# Mutating a minibinder against a bacterial ABC transporter domain-containing protein

The target is a bacterial ABC transporter domain-containing protein.

Target sequence: MDQPNPSVSGVARVVQPNRQRLQVEGLWRRFGGNGAPWILQEIDLQLRERELVGLLGPSGCGKTSLLRLIIGFDRPSRGRVLLDGQEVSSPTLLRPPERRNIGMVFQDDALFPHLSVWDNACFGMRPGQDRSRASWLLELVGLAGLEKRYPHQLSGGQRQRLALARALAPAPSLVLLL

Starting binder sequence: MSESSRLLLEAGAALAERYREFRRRGDEEARELLLSLLGAILVAIGVEPDEIRPDDDEERIGEIVDRRLDEAARRA

A model of the two together, with the target as the first chain:
Amino acid sequence: MDQPNPSVSGVARVVQPNRQRLQVEGLWRRFGGNGAPWILQEIDLQLRERELVGLLGPSGCGKTSLLRLIIGFDRPSRGRVLLDGQEVSSPTLLRPPERRNIGMVFQDDALFPHLSVWDNACFGMRPGQDRSRASWLLELVGLAGLEKRYPHQLSGGQRQRLALARALAPAPSLVLLL
Amino acid sequence: MSESSRLLLEAGAALAERYREFRRRGDEEARELLLSLLGAILVAIGVEPDEIRPDDDEERIGEIVDRRLDEAARRA
Repeated sequence: MDQPNPSVSGVARVVQPNRQRLQVEGLWRRFGGNGAPWILQEIDLQLRERELVGLLGPSGCGKTSLLRLIIGFDRPSRGRVLLDGQEVSSPTLLRPPERRNIGMVFQDDALFPHLSVWDNACFGMRPGQDRSRASWLLELVGLAGLEKRYPHQLSGGQRQRLALARALAPAPSLVLLL
Repeated sequence: MSESSRLLLEAGAALAERYREFRRRGDEEARELLLSLLGAILVAIGVEPDEIRPDDDEERIGEIVDRRLDEAARRA
């Protein structure tokens, strides 16, 4: 089953190596109503293609809140988030997380215990997406041959590698390690 | 060292082995992705990524990755 590929060309692959993937512009967030303290105040962040950024700061400084706004679990109070140049979050707009093409890796792996290695790896892939990518990712992370096993049959390190493969399988524009 | 950091280090060590395998195969896409993942793991456990230049030879890149993972294990 083929996906439409309207932008494929050899020249297009070469032309844009350093485009922006994520823009966070003037982002503010508070929980509760008027008078609640601001958790995030005027946050600006940019992430380019192939760029790696760590979020650093003391516990409670709002890192998780920022990640939730980028993922689309929460709506910002002010400002906006753009992915690949398209606004996905603002006070009046919220693209749901499943439409943001963001991969996520959680500290506790968060695998579906009732799904096999294969079904976990493919979980976020669209109908019709080429499943050979999941096979390639499983081989890449050293899980080839384990496709029919379940998470409880894997070591902790194997579960983390499966979580990475799952996050990458949909070919996301951005990956967050939480 | 937290349990989360230990599991990430274990995943990183396994991915370093995969990196060497795909480097031997000459699979540039896999190699680049694995280096990115190893860098992300180092950041997640509090170690800033090293500057791995595109033209560094494969042995040097492997040594840098291994050293950083060892440093991360000692810091945790």

Every structure and binding outcome here comes from computation rather than measurement.

1. Are E32R and A73E together expected to increase the binder's affinity for the target? No; a decrease is expected, and the starting design remains the reference, the best design so far, on which each round builds. Glu32, in binder helix 2, forms a salt bridge with target Arg50, and arginine replaces that attraction with two neighbouring positive charges. This is the likelier cause, since binder position 73, in helix 3, has no lasting target contact either way.

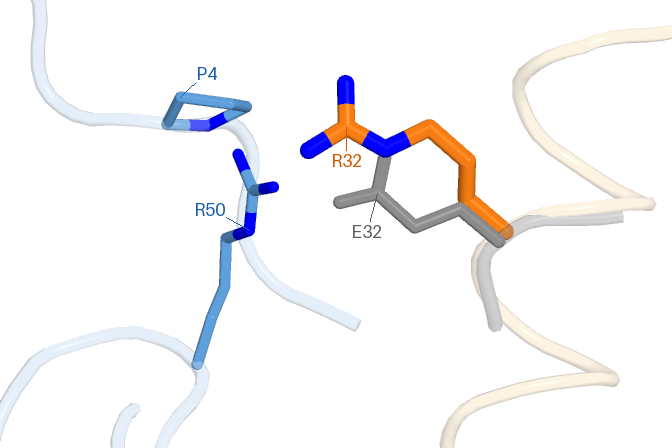
E32R near target Arg50 and Pro4, with the old side chain in gray, the new one in orange and target residues in blue. Here and below, any dashes link polar atoms that lie close in one sampled model; the text goes by what most predictions agree on, which may be fewer bonds.

2. Briefly: what do L34A and L37N do to binding? They greatly impair it in the prediction, and both are dropped. In binder helix 2, Leu34 rests against target Leu140 and Leu37 against target Leu168. The variant cannot be placed reliably on the target. Shortening one leucine and making the other polar probably removes hydrophobic packing that holds this helix in place.

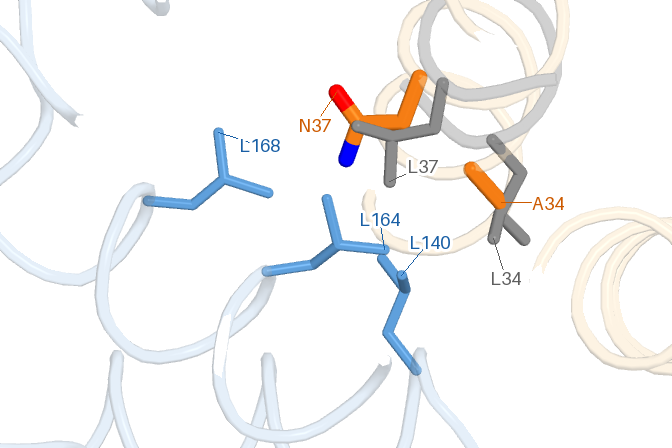
L37N and L34A, overlaid on the reference pose, with target Leu140, Leu164 and Leu168.

3. Should the pair L7H and S36R be avoided? No, it boosts predicted binding, and both mutations enter the reference. In binder helix 1, His7 lies against target Gly156 as leucine did. Nearby, binder Leu8 gains packing with target Gln160 and binder Glu10 a hydrogen bond to the backbone of target Gly157, while binder Arg18 loses its packing with target Leu140. In helix 2, Arg36 reaches target Arg50, which serine did not, at the price of bringing like charges together. The new contacts may outweigh these costs, but neither mutation can be credited alone.

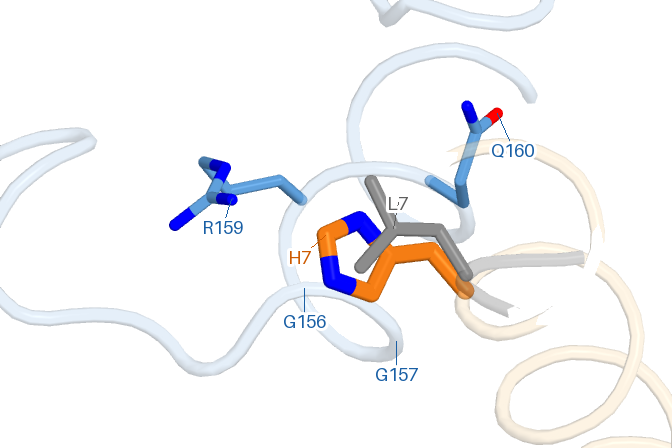
L7H with target Gly156, Gly157, Arg159 and Gln160.

4. How does S5E affect the binder's recognition of the target? Predicted recognition looks essentially the same, so the reference keeps Ser5. This helix 1 serine only grazes target Gln107, and glutamate makes no lasting contact, so there seems little to lose or gain.

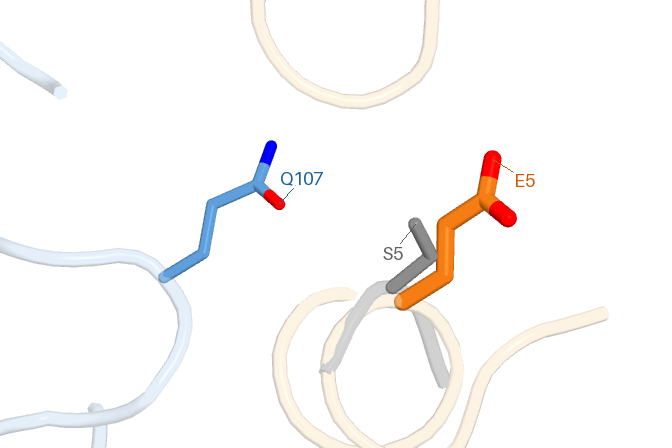
S5E with target Gln107.

5. Are L8D and I52Y expected to increase affinity? No; a large decrease is expected, and neither is kept. Leu8, in binder helix 1, sits against target Gln107 and Gln160, whereas the binder's loop residue Ile52 has no regular partner on the target. The variant has no dependable binding arrangement. Short, charged aspartate is plausibly a poor substitute for leucine's nonpolar surface, although the tyrosine could also disturb the binder's fold.

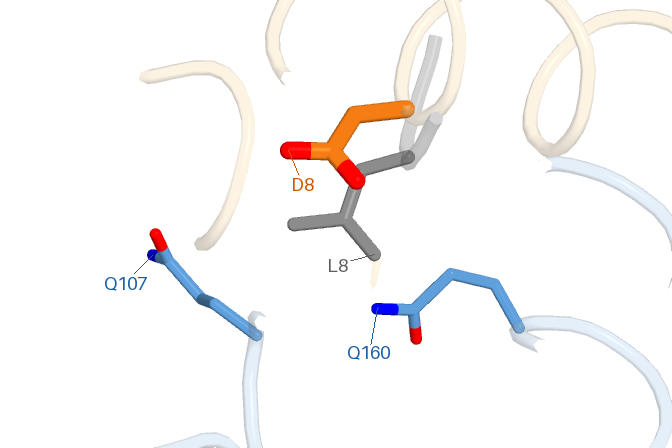
L8D, overlaid on the reference pose, with target Gln107 and Gln160.

6. In short, what does D66E do to binding? It has essentially no predicted effect, and the reference stands. The mutation lengthens a side chain in binder helix 3 while preserving its negative charge, and neither version engages the target.

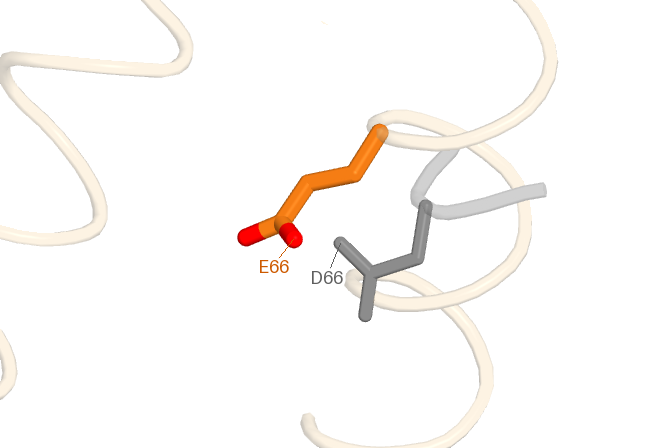
D66E, with no target residue close enough to be drawn.

7. Should G12A be avoided? No, it boosts predicted binding, and Ala12 joins the reference. The contacts do not explain this, because neither residue at this helix 1 position consistently touches the target. Alanine favours a helix more than glycine does, so it may steady the stretch where binder Ala11, Ala14 and Leu15 meet target Arg161.

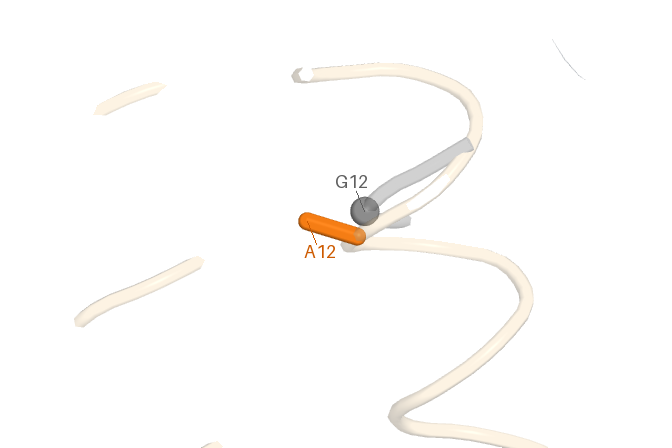
G12A, with no target residue near enough to show.

8. What is the effect of G39I on how well the binder recognises the target? Recognition looks about the same in the model, and Gly39 stays. At this position in binder helix 2, glycine and isoleucine both just brush target Leu52. The extra hydrophobic bulk apparently finds no useful packing.

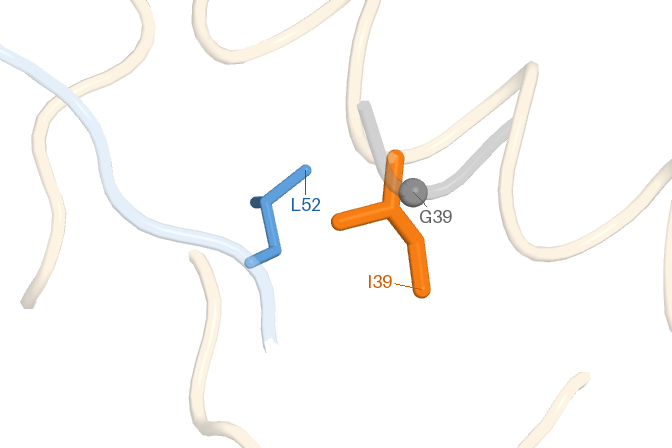
G39I with target Leu52.

9. Are L8E and L34V expected to raise affinity? No; a large decrease is expected, and both are discarded. Binder Leu8 packs against target Gln160, but Glu8 only skims that residue and target Gln107. Binder Val34 retains leucine's contact with target Leu140, while binder Phe22 loses its packing with target Glu139. Together with round 5, this suggests that position 8 is ill suited to an acid, though neither round isolates it.

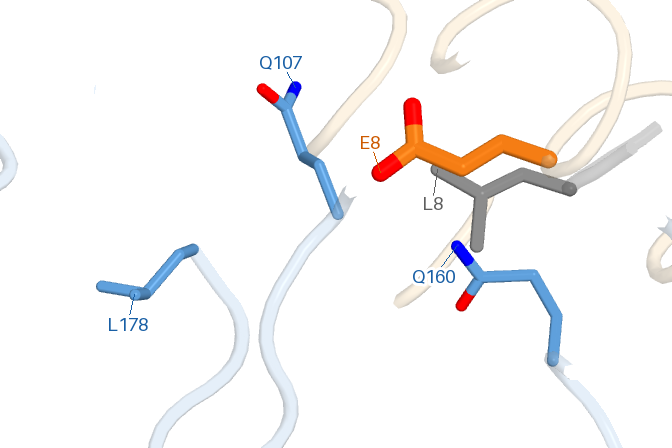
L8E with target Gln107, Gln160 and Leu178.

10. Briefly: how does binding fare with R18H and A40W? It is predicted to be severely impaired, so the reference is unchanged. Arg18, in binder helix 1, hydrogen-bonds to the backbone of target Glu139 and Leu140 and lies along target Val141 and Gly142. Ala40, in helix 2, fits against target Leu177. No trustworthy placement emerges for the variant. Histidine probably lacks the reach for those hydrogen bonds, and tryptophan may be too large for alanine's space; either could be responsible.

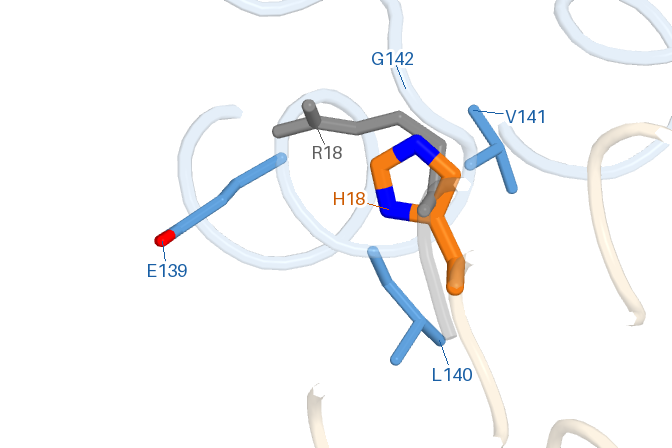
R18H with target Glu139, Leu140, Val141 and Gly142.

11. Should the combination of A30S and V43E be avoided? Yes, predicted binding drops, and neither helix 2 mutation is kept. Binder Ala30 lightly touches target Trp136 and Leu140, and serine there gains a hydrogen bond to Trp136. Binder Val43 has glancing contact with target Leu52, Val53 and Gly54, whereas glutamate grazes target Leu55, and the binder shifts on the target. A charge beside this largely nonpolar patch may cost more than the hydrogen bond returns.

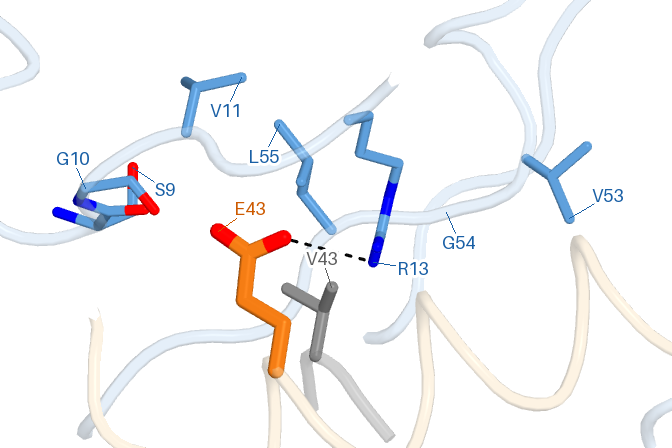
V43E with target residues including Arg13, Val53, Gly54 and Leu55.

12. How do L8P and L33F affect recognition of the target? Predicted recognition suffers greatly, and both are rejected. Binder Leu8 meets target Gln160, and Leu33, in helix 2, nestles among target Trp136, Leu140 and Leu168. The variant's position on the target is uncertain. Proline lacks a backbone amide hydrogen and may distort helix 1, while phenylalanine's rigid ring may crowd the hydrophobic patch. Their effects cannot be separated.

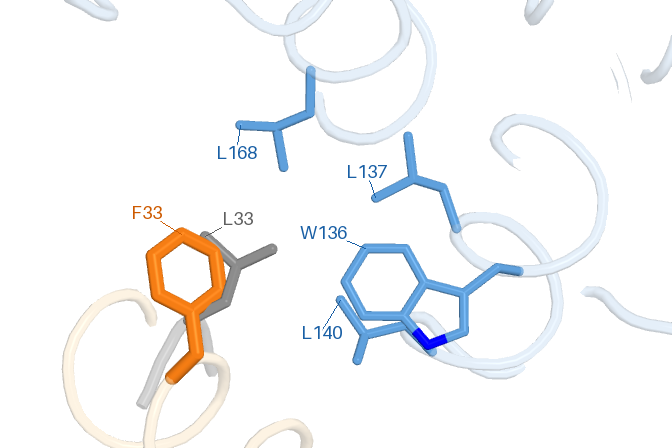
L33F, overlaid on the reference pose, with target Trp136, Leu137, Leu140 and Leu168.

13. Are E48D and G62P expected to increase affinity? Yes, an increase is expected, and both pass into the reference. Binder position 48 lies in a loop and position 62 in helix 3. Neither holds a target contact before or after, so the contacts offer no explanation. A shorter loop side chain or a more restricted backbone might help settle the binder's shape, but that is conjecture.

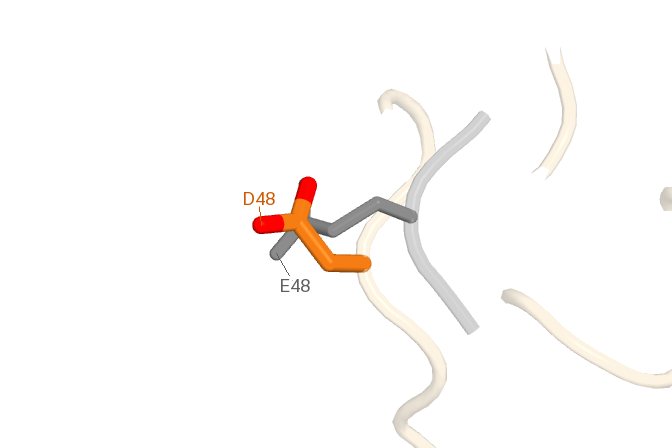
E48D, with no target residue within drawing range.

14. In brief, what do S4R and L37G do to binding? They sharply impair it in the prediction, and neither is retained. Ser4, in binder helix 1, rests against target Gln107 and hydrogen-bonds to its backbone and to target Asp108. Arginine keeps the packing but trades those bonds for one to the backbone of target Leu178. Binder Gly37 gives up leucine's contact with target Leu168 and hardly reaches target Leu164. Binder Arg18, Leu33 and Ile52 gain packing with target Leu140, Leu168 and Leu52, respectively, without making up the loss. As in round 2, removing Leu37 is a likely contributor.

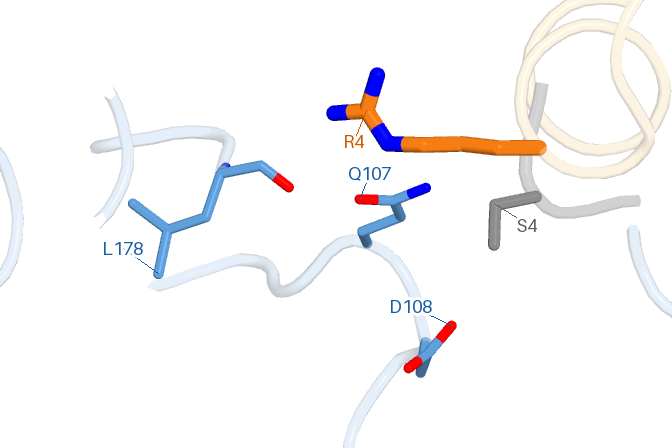
S4R with target Gln107, Asp108 and Leu178.

15. Should E29D with V43P be avoided? Yes, modelled binding drops, and the reference stands. In binder helix 2, Glu29 leans on target Trp136 and Val43 on target Leu52. Both contacts disappear, although binder Ala40 picks up packing with that leucine. Aspartate is probably too short to reach the tryptophan, and proline may also bend the helix.

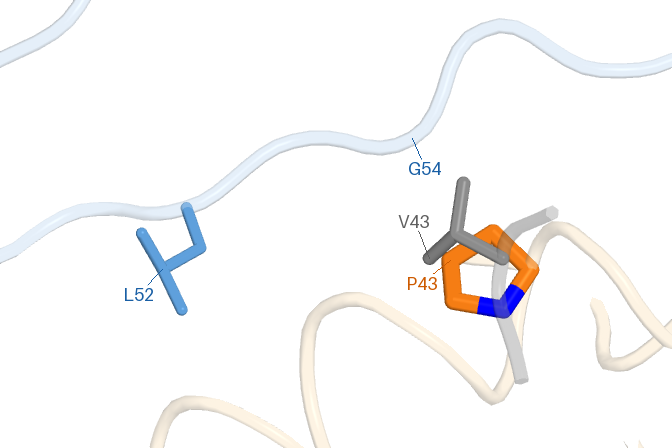
V43P with target Leu52 and Gly54.

16. What does L15R mean for how well the binder recognises the target? Recognition is predicted to suffer greatly, so Leu15 stays. This helix 1 leucine packs against target Val141 and Arg161, and with arginine the model finds no convincing bound arrangement. Here a single mutation is responsible, probably because it puts a positive charge into a hydrophobic contact beside the target's own arginine.

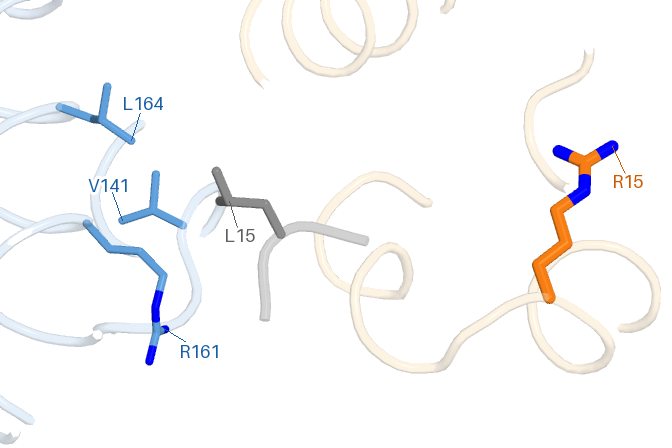
L15R, overlaid on the reference pose, with target Val141, Arg161 and Leu164.

17. Are L15Y and A40F expected to strengthen affinity? No; a large decrease is expected, and both are set aside. Aromatic rings replace binder Leu15, against target Val141 and Arg161, and binder Ala40, against target Leu177. The variant cannot be positioned with confidence. Crowding at either site is plausible, and at position 40 it would agree with round 10, though that alanine is not changed alone in either round.

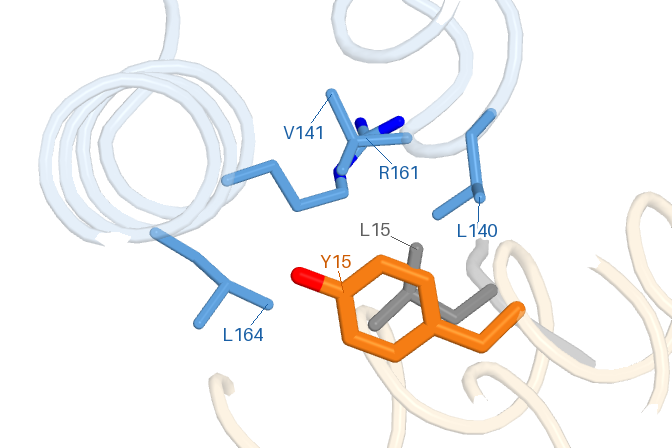
L15Y with target Leu140, Val141, Arg161 and Leu164.

18. Briefly: what does A14Q do to binding? It impairs predicted binding, and the reference keeps Ala14. Both side chains at this position in binder helix 1 lie against target Arg161, so the contacts leave the drop unexplained. The larger, polar glutamine may simply fit less comfortably.

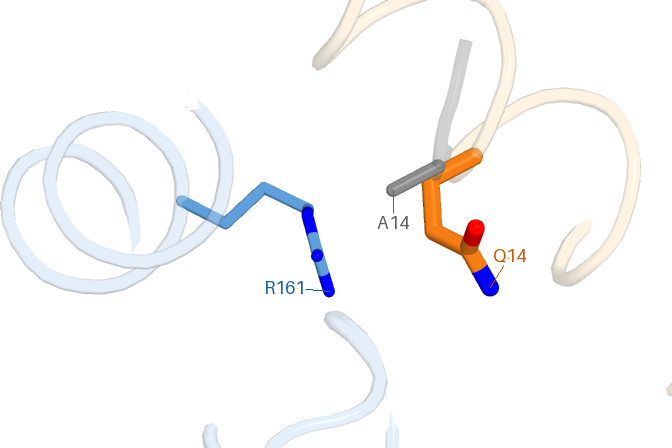
A14Q with target Arg161.

The best design overall is the one from round 13. It carries L7H, G12A, S36R, E48D and G62P, has a confidently modelled interface, and is predicted to bind far better than the starting design.

Final binder sequence: MSESSRHLLEAAAALAERYREFRRRGDEEARELLLRLLGAILVAIGVDPDEIRPDDDEERIPEIVDRRLDEAARRA

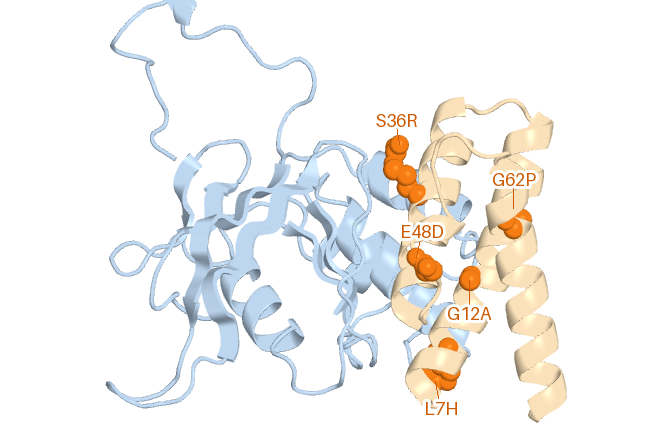
The whole final complex, with the target in pale blue, the binder in pale orange and side chains that differ from the start as orange spheres.

Against this target, the predictions favour a binder whose first two helices present aliphatic side chains of well-matched size. Binder Leu15, against target Val141 and Arg161, has the most direct support, along with the small Ala14 beside it. Paired mutations also point to keeping binder Leu33, Leu34 and Leu37 on the patch formed by target Trp136, Leu140 and Leu168. The same holds for binder Leu8 on target Gln160, a small Ala40 on target Leu177 and a nonpolar Val43 on target Leu52.

Around that core, the favoured designs keep polar side chains of suitable reach. Binder Ser4 hydrogen-bonds to target Gln107 and Asp108, binder Arg18 to the backbone of target Glu139 and Leu140, and binder Glu29 extends to target Trp136. Salt bridges join binder Glu32 to target Arg50 and the untested binder Arg25 to target Glu139. The predictions also favour His7 with Arg36 and, away from direct contact, Ala12 and the pair Asp48 and Pro62.

They disfavour variants with charge at binder positions 8, 15 or 43, a reversed charge at 32, extra bulk at 14, 15 or 40, a small or polar residue at 37, or proline in the two contacting helices. Most of these cautions rest on paired mutations, so each position's share remains an inference.